# Substitutions in a minibinder against 6-O-methylguanine DNA methyltransferase

The target is 6-O-methylguanine DNA methyltransferase from Corynebacterium.

Target sequence: MSEPEDVAQHVLNIAALIPPGNVSTYGEVGKAAGVGPRQVGSIMRQWGSRVSWWRVIKADGTSHDFDRAQAHWEAEGIPLRGKAVRMDLCGLDHKDLGNIAKQ

Starting binder sequence: HPSYEERVRRLFDALAPKLLEKAREAGIDDEEKLRAAVRQAGEEVRRSGAEDIQSQAYKTMRRKLYEAGFDPKEISEVIIEAVDEAFAEVASQ

Here is the predicted structure of the unmutated complex.
């Protein structure tokens, strides 16, 4: 009985497009999915464990759970400045996500 | 004033040898795959029209090299250093 609704599944599918070594934000995933960043955040809090949740982060490059995200980021070579991801090096916007979806 | 396409071309022409040099220093020597990734990334960045060519080069190179089978953890610093040096070279011209 624990399955995401159609909108949530769409957000999760878009989040799943983010390749290892790259990240995106709640806002950019939202633009790609046609929903707002707060709704993406709610969906990721409820269902994010089913996808690579550490690749969907805040616009400033920080994660709600730095300790758990850090190990994943290190394994994927995701560059950091302090506790924040270097978004200029590996942040994907909604156009990037759309292009990846069409491959 | 160089065109957008010429600026992208100059960046990726400078990037190729720097990527190979940095990869070799890191023990990564699949030259054919590295060169192919640079060509593919250059074409994609050229088509993107990105205002920040350097940022677009970082993220496109990361994606192309992962698609080519390189481990992102092993290649990440190589990409950063190579793009930084290539951009600094062409920005001074």
């Amino acid at each position: 009985m624990s399955e995401p609704e159609d909108v949530a599944q769409h957000v999760l599918n878009i989040a799943a497009l983010i390749p290892p070594g790259n990240v995106s934000t709640y806002g950019e995933v939202g633009k790609a999915a046609g929903v707002g960043p707060r709704q993406v955040g709610s969906i990721m809090r409820q269902w994010g464990s089913r996808v690579s949740w550490w690749r969907v982060i805040k616009a400033d490059g920080t994660s709600h759970d730095f300790d758990r995200a850090q190990a994943h980021w290190e394994a994927e070579g995701i560059p950091l400045r302090g506790k924040a991801v270097r978004m200029d090096l590996c942040g994907l916007d909604h156009k990037d996500l759309g292009n990846i979806a069409k491959q | 004033h160089p065109s957008y396409e010429e600026r992208v071309r100059r960046l990726f022409d400078a990037l190729a040898p720097k990527l190979l040099e940095k990869a070799r220093e890191a023990g990564i020597d699949d030259e054919e795959k590295l060169r192919a990734a640079v060509r593919q990334a250059g074409e994609e960045v050229r088509r993107s029209g990105a205002e920040d060519i350097q940022s677009q080069a970082y993220k496109t190179m990361r994606r192309k090299l992962y698609e080519a089978g390189f481990d992102p953890k092993e290649i990440s610093e190589v990409i950063i250093e190579a793009v930084d040096e290539a951009f600094a070279e062409v920005a001074s011209q």

All structures and outcomes described here are computed predictions, and binding has not been measured.

## Round 1. K59Y

The starting binder is the first template, and the substitution K59Y sharply decreases its predicted affinity. The lysine, on helix 3, forms a salt bridge with target D96, hydrogen-bonds to the backbone of target G91 and lies against target L92. With tyrosine, no reliable complex is predicted, plausibly because a neutral ring cannot replace a charge on a flexible chain.

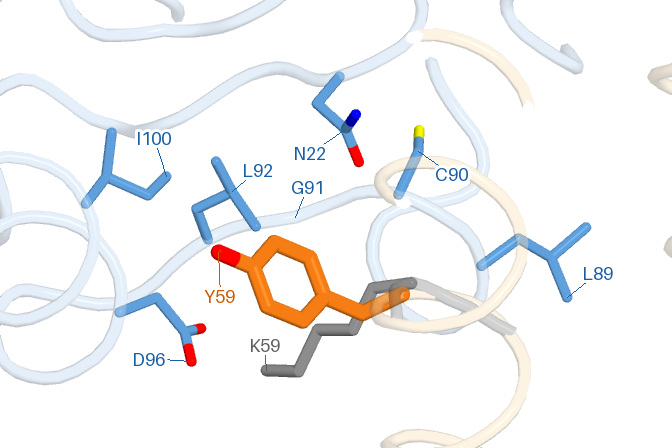
K59Y overlaid on the template's pose, with the old side chain in gray, the new one in orange and target residues, including G91, L92 and D96, in blue. Only one of the repeated predictions is pictured each time, with dashes for its possible hydrogen bonds; the text counts only contacts that most of the models share.

## Round 2. R62E

With R62E, also on helix 3, the modelled interface deteriorates severely. Arginine hydrogen-bonds to the target backbone at G21 and G77 and rests against target P79 and C90. The variant cannot be placed with confidence, probably because glutamate is shorter and cannot donate hydrogen bonds to backbone carbonyls.

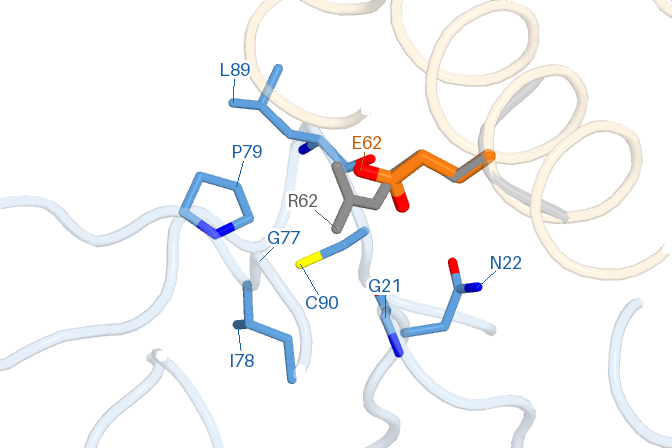
R62E overlaid on the template's pose, among target G21, G77, P79 and C90.

## Round 3. Y66R

Y66R brings a large decrease in predicted affinity. The helix 3 tyrosine sits against target P20, whereas the arginine variant has no dependable binding mode. Aromatic rings stack well on proline, and a flexible, charged chain may be a poor replacement.

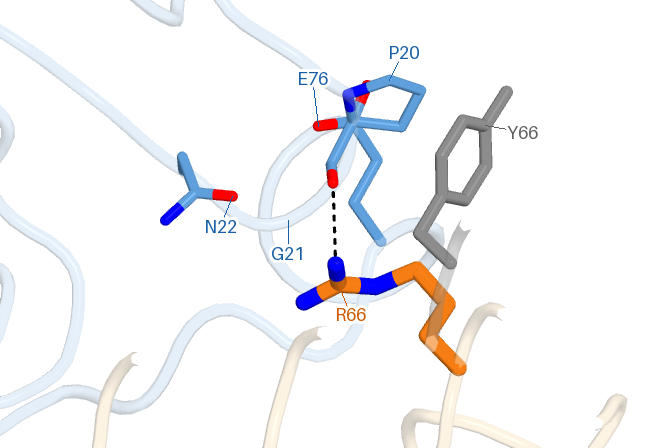
Y66R beside target P20, G21, N22 and E76.

## Round 4. R39A, Y58H and E67Q

When R39A on helix 2 joins Y58H and E67Q on helix 3, predicted affinity increases greatly. Binder positions 39 and 67 have no lasting target contact before or after, and H58 lies against target L89 as the tyrosine does. Binder R62 even loses its hydrogen bond to target G21. The contacts do not explain the gain, and no single substitution can be credited. All three pass into the new template.

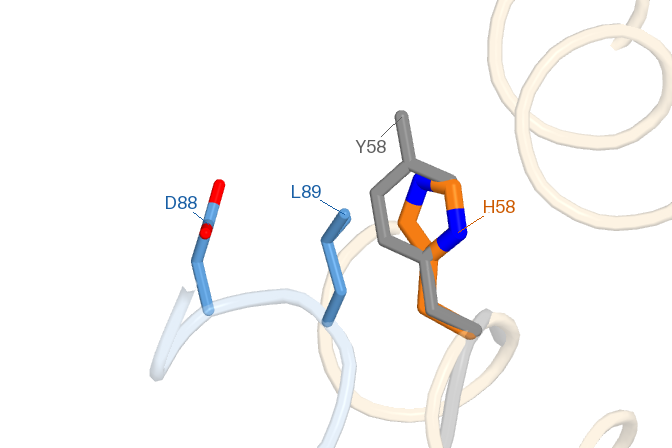
Y58H next to target D88 and L89.

## Round 5. D29S, Q56Y and K73Q

Combining D29S, Q56Y and K73Q makes the modelled interface deteriorate markedly. Binder position 29, in a loop, makes no steady contact in either form. On helix 3, Q56Y trades a hydrogen bond to target D96 for simple packing. On helix 4, K73Q replaces glancing contact with target E74 and A75 by a hydrogen bond to the E74 backbone. The lost bond to D96 may matter, but this round does not isolate it.

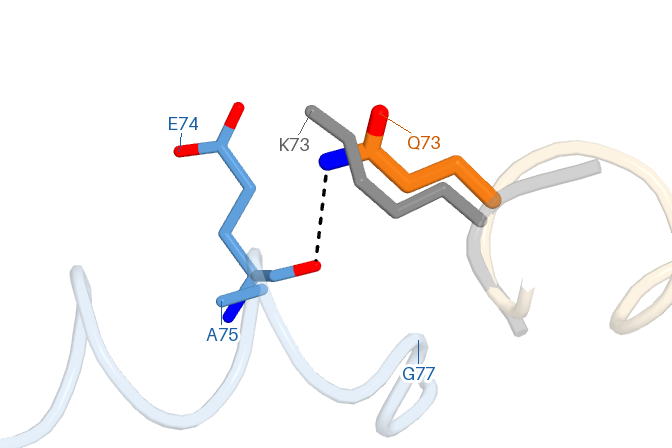
K73Q near target E74, A75 and G77.

## Round 6. Q56M

Q56M alone decreases predicted affinity. Glutamine hydrogen-bonds to target D96, which methionine only brushes. Since the two side chains are similar in size, the likely cost is the loss of an amide that can donate to the carboxylate.

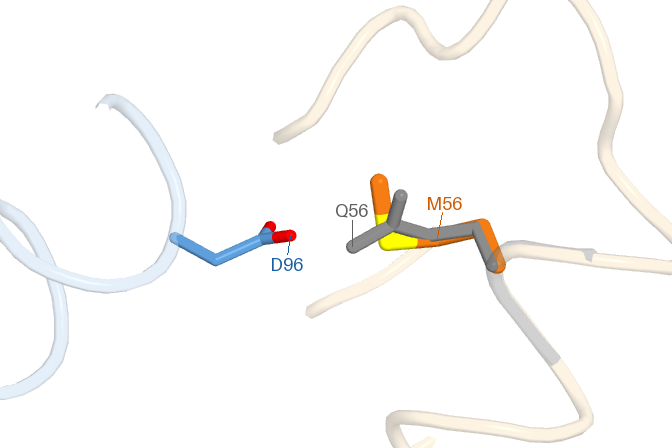
Q56M beside target D96.

## Round 7. R63Q

The modelled interface improves with R63Q on helix 3. Arginine lies against target P19 and I100; glutamine keeps P19, gives up I100 and hydrogen-bonds to target N22. The new bond may help, as may removing a charge from a largely nonpolar patch. Q63 is carried forward in the template.

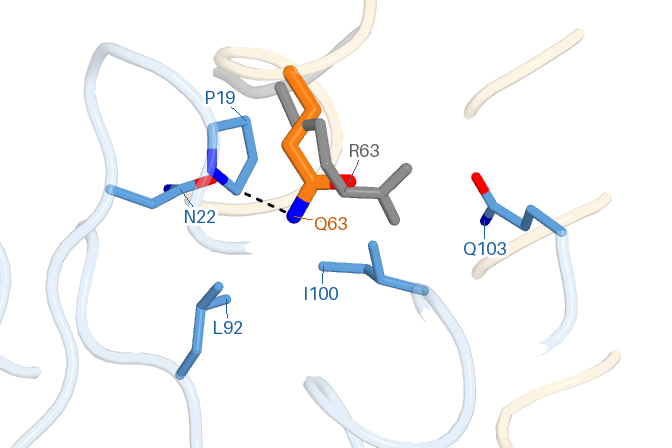
R63Q among target P19, N22, L92 and I100.

## Round 8. S76L

Predicted affinity decreases steeply with S76L on helix 4. Serine sits against target G77 and hydrogen-bonds to its backbone, while leucine touches target P79 instead. Neighbouring contacts rearrange: binder I80 leaves target P79, and binder Q63 loses its bond to target N22. The site appears to need a small polar side chain.

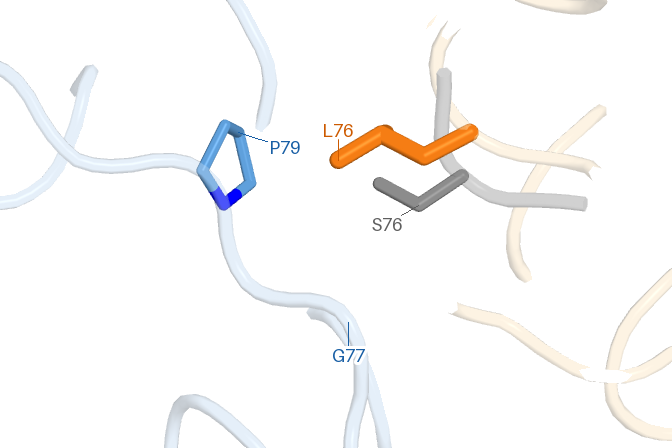
S76L with target G77 and P79.

## Round 9. S55A, R62E and K73L

Under S55A, R62E and K73L together, the modelled interface deteriorates drastically. In the template, S55 on helix 3 and R62 hydrogen-bond to the target backbone at D88 and G77 respectively, and binder K73 rests on target E74 and A75. The variant yields no trustworthy complex. R62E could suffice, given round 2, so little is learned about the other two.

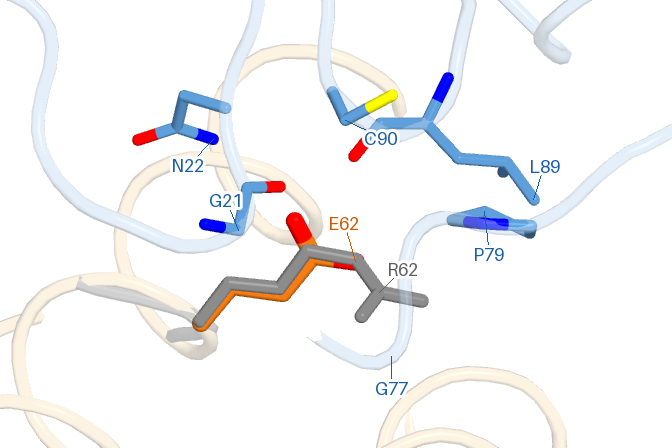
R62E overlaid on the template's pose, near target G21, G77 and P79.

## Round 10. L65A

L65A leaves predicted affinity essentially unchanged. Neither side chain at this helix 3 position engages the target consistently, which probably explains the tolerance. Binder R62 regains its hydrogen bond to target G21 without evident benefit, and the template keeps L65.

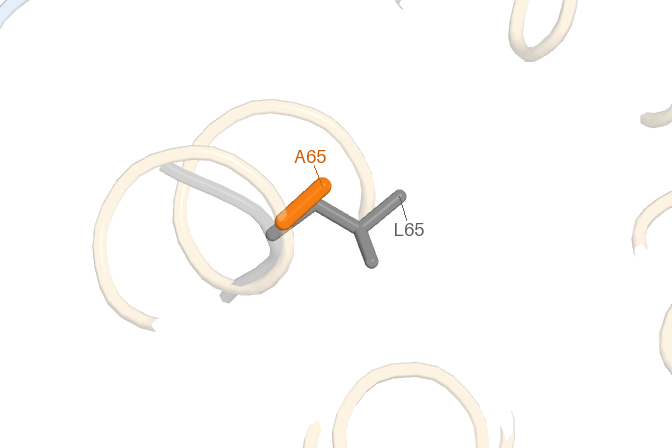
L65A, with no target residue close enough to be drawn.

## Round 11. Y66F, P72V and K73W

Y66F, P72V and K73W jointly cause a large decrease in predicted affinity. Phenylalanine keeps target P20 but loses the tyrosine's contact with target G21 and its hydrogen bond to the backbone of target E76. On helix 4, valine touches target G77 as well as E76, while tryptophan merely grazes the target where lysine packs against it. Binder Q63 also loses its bond to target N22. These effects cannot be separated.

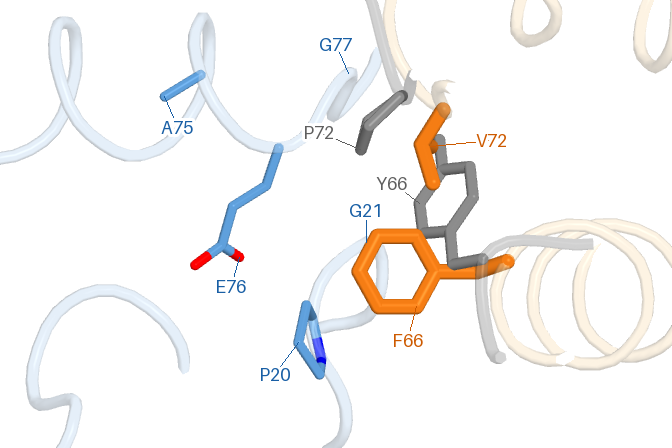
Y66F and P72V near target P20, G21, E76 and G77.

## Round 12. K59L, R62H and Y66S

With K59L, R62H and Y66S, the modelled interface deteriorates severely. The original residues line one face of helix 3, supplying the salt bridge to target D96 and hydrogen bonds to the target backbone at G91, G77 and E76. The variant has no reliable placement, presumably because the shorter replacements cannot reproduce this network.

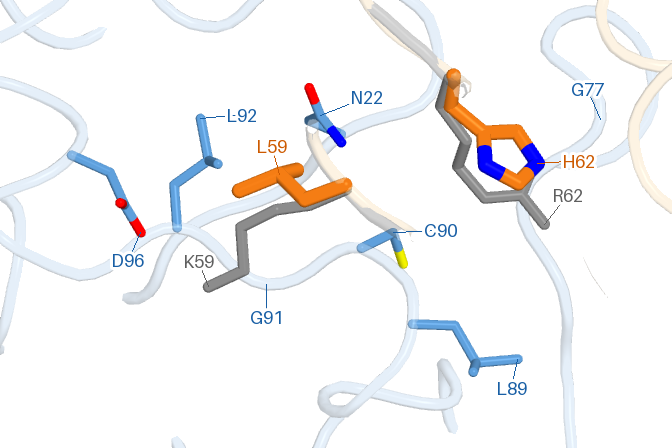
K59L and R62H overlaid on the template's pose, near target G77, G91, L92 and D96.

## Round 13. H58K

H58K strongly decreases predicted affinity. Histidine lies against target L89, and with lysine the binder's position becomes uncertain. Both tyrosine and histidine support this contact, suggesting that a flat ring covers the leucine better than a mobile, charged chain.

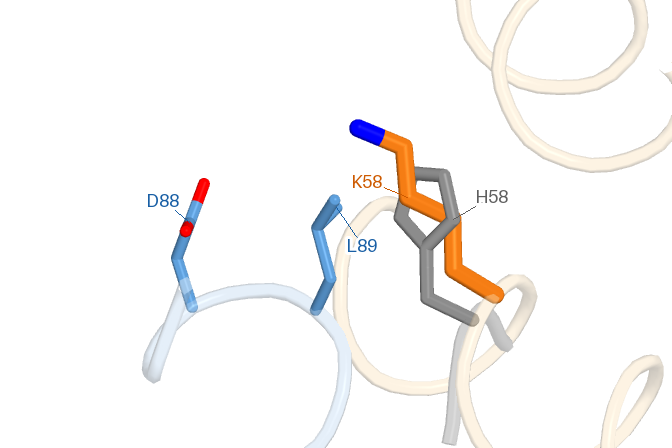
H58K beside target D88 and L89.

## Round 14. Q56Y

Q56Y, now on its own, makes the modelled interface deteriorate sharply. The hydrogen bond to target D96 gives way to a marginal contact. Tyrosine can donate a hydrogen bond, but its rigid ring may hold the hydroxyl out of position. This substitution could account for much of the loss in round 5.

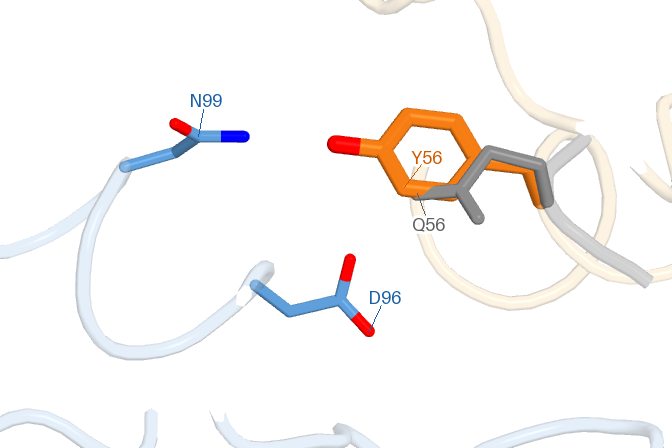
Q56Y near target D96 and N99.

## Round 15. R62Y

A large decrease in predicted affinity follows R62Y. Tyrosine hydrogen-bonds to the target backbone at G21 instead of G77 and spreads over target G21, P79, L89 and C90. However, binder S55, H58 and K59 lose their contacts with target D88, L89 and L92 respectively. The ring seems to fit only by shifting the binder, and a new salt bridge from binder E77 to target R86 does not compensate.

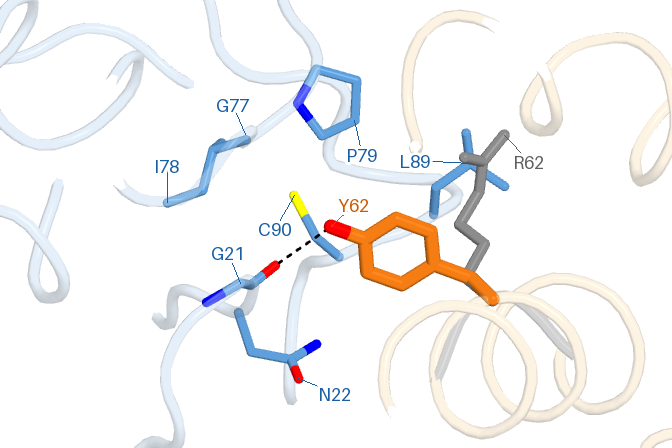
R62Y with the template overlaid on the new pose, among target G21, G77, P79, L89 and C90.

## Round 16. K73Y

The modelled interface deteriorates greatly with K73Y. Lysine rests against target E74 and A75, whereas tyrosine finds no stable partner, and binder Q63 loses its bond to target N22. A flexible, positive side chain may suit this acidic stretch of the target, although no salt bridge is seen.

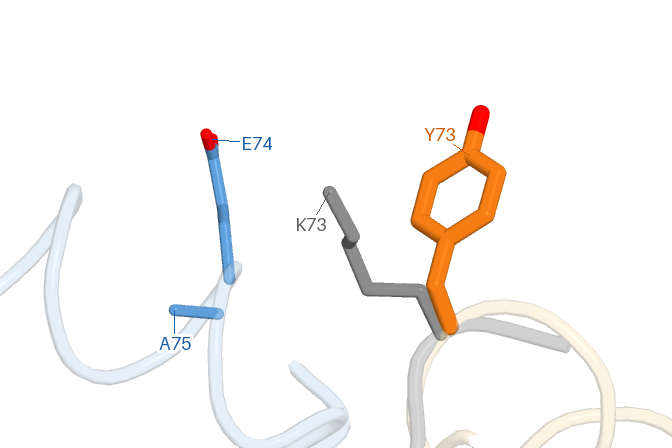
K73Y beside target E74 and A75.

## Round 17. S55Q, P72F and K73Y

When S55Q, P72F and K73Y are combined, predicted affinity decreases steeply. Glutamine touches target D88 but lacks the serine's hydrogen bond to its backbone. Phenylalanine reaches target P20 and G21 in addition to E76, and tyrosine keeps target E74 but not A75. Because K73Y is already costly alone, the effects of its partners remain unclear.

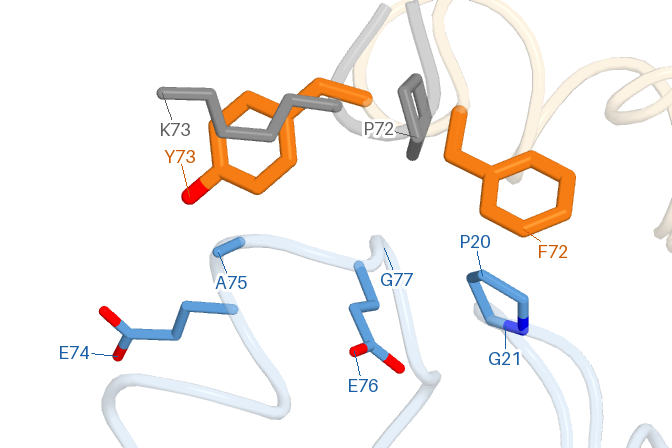
P72F and K73Y near target P20, G21, E74 and E76.

## Round 18. H58S, K59E and K73M

H58S, K59E and K73M cause the modelled interface to deteriorate drastically. No credible complex remains once the residues contacting target L89, D96 and the E74–A75 stretch are replaced. K59E would put a negative charge near target D96, a plausible source of repulsion, though all three positions are sensitive to single substitutions.

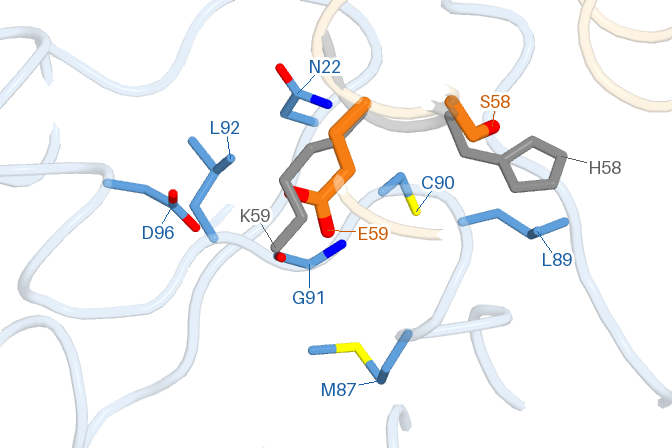
K59E and H58S overlaid on the template's pose, near target L89, G91, L92 and D96.

## Round 19. Q63Y

Predicted affinity increases with Q63Y. Tyrosine gives up the glutamine's hydrogen bond to target N22 but extends the packing from target P19 to L92 and I100, a nonpolar patch that probably suits a large, uncharged ring. Target N22 now bonds to the backbone of binder K59, and binder R62 regains target G21 and C90, while binder Y66 loses target G21 and E76. Y63 enters the template.

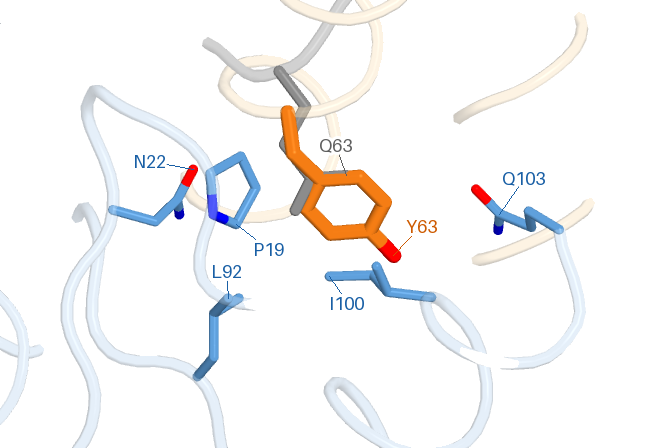
Q63Y among target P19, N22, L92 and I100.

## The final design and what the target favors

The best design is that of round 19. It carries R39A, Y58H, R63Y and E67Q relative to the start, and its predicted affinity is far higher, with a confidently modelled interface.

Final binder sequence: HPSYEERVRRLFDALAPKLLEKAREAGIDDEEKLRAAVAQAGEEVRRSGAEDIQSQAHKTMRYKLYQAGFDPKEISEVIIEAVDEAFAEVASQ

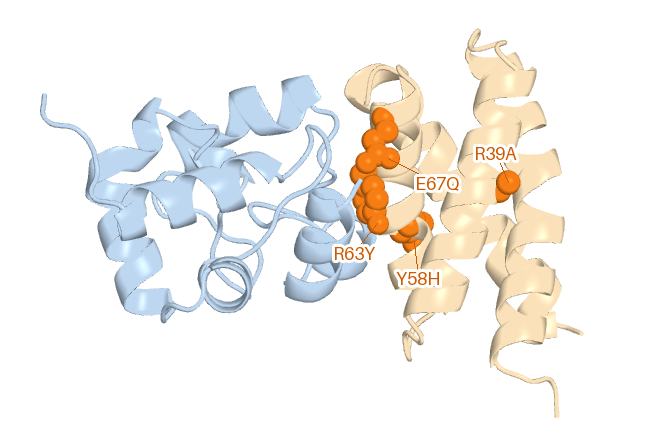
The whole final complex, with the target in pale blue, the binder in pale orange and side chains that differ from the start as orange spheres.

The predictions favor an interface carried by binder helices 3 and 4, with many hydrogen bonds directed at the target's backbone. On helix 3, they favor lysine at 59 for target G91 and D96, arginine at 62 for target G21 and G77, and glutamine at 56 for target D96. Rings are preferred opposite nonpolar residues: histidine at 58 on target L89, tyrosine at 63 over target P19, L92 and I100, and tyrosine at 66 on target P20.

On helix 4, the predictions favor a small polar serine at 76 against target G77 and a flexible lysine at 73 beside target A75. Binder S55, P72 and I80 also contact the target, but the first two are varied only in combination and I80 not at all, so their requirements are less certain.

The predictions disfavor replacing the basic residues at binder positions 59 and 62, exchanging the rings at 58 or 66 for long positive chains, and adding bulk at 56, 73 or 76. Extra packing appears useful on the nonpolar patch facing binder position 63, but not where it disrupts the hydrogen bonds to target G77, D88 or D96.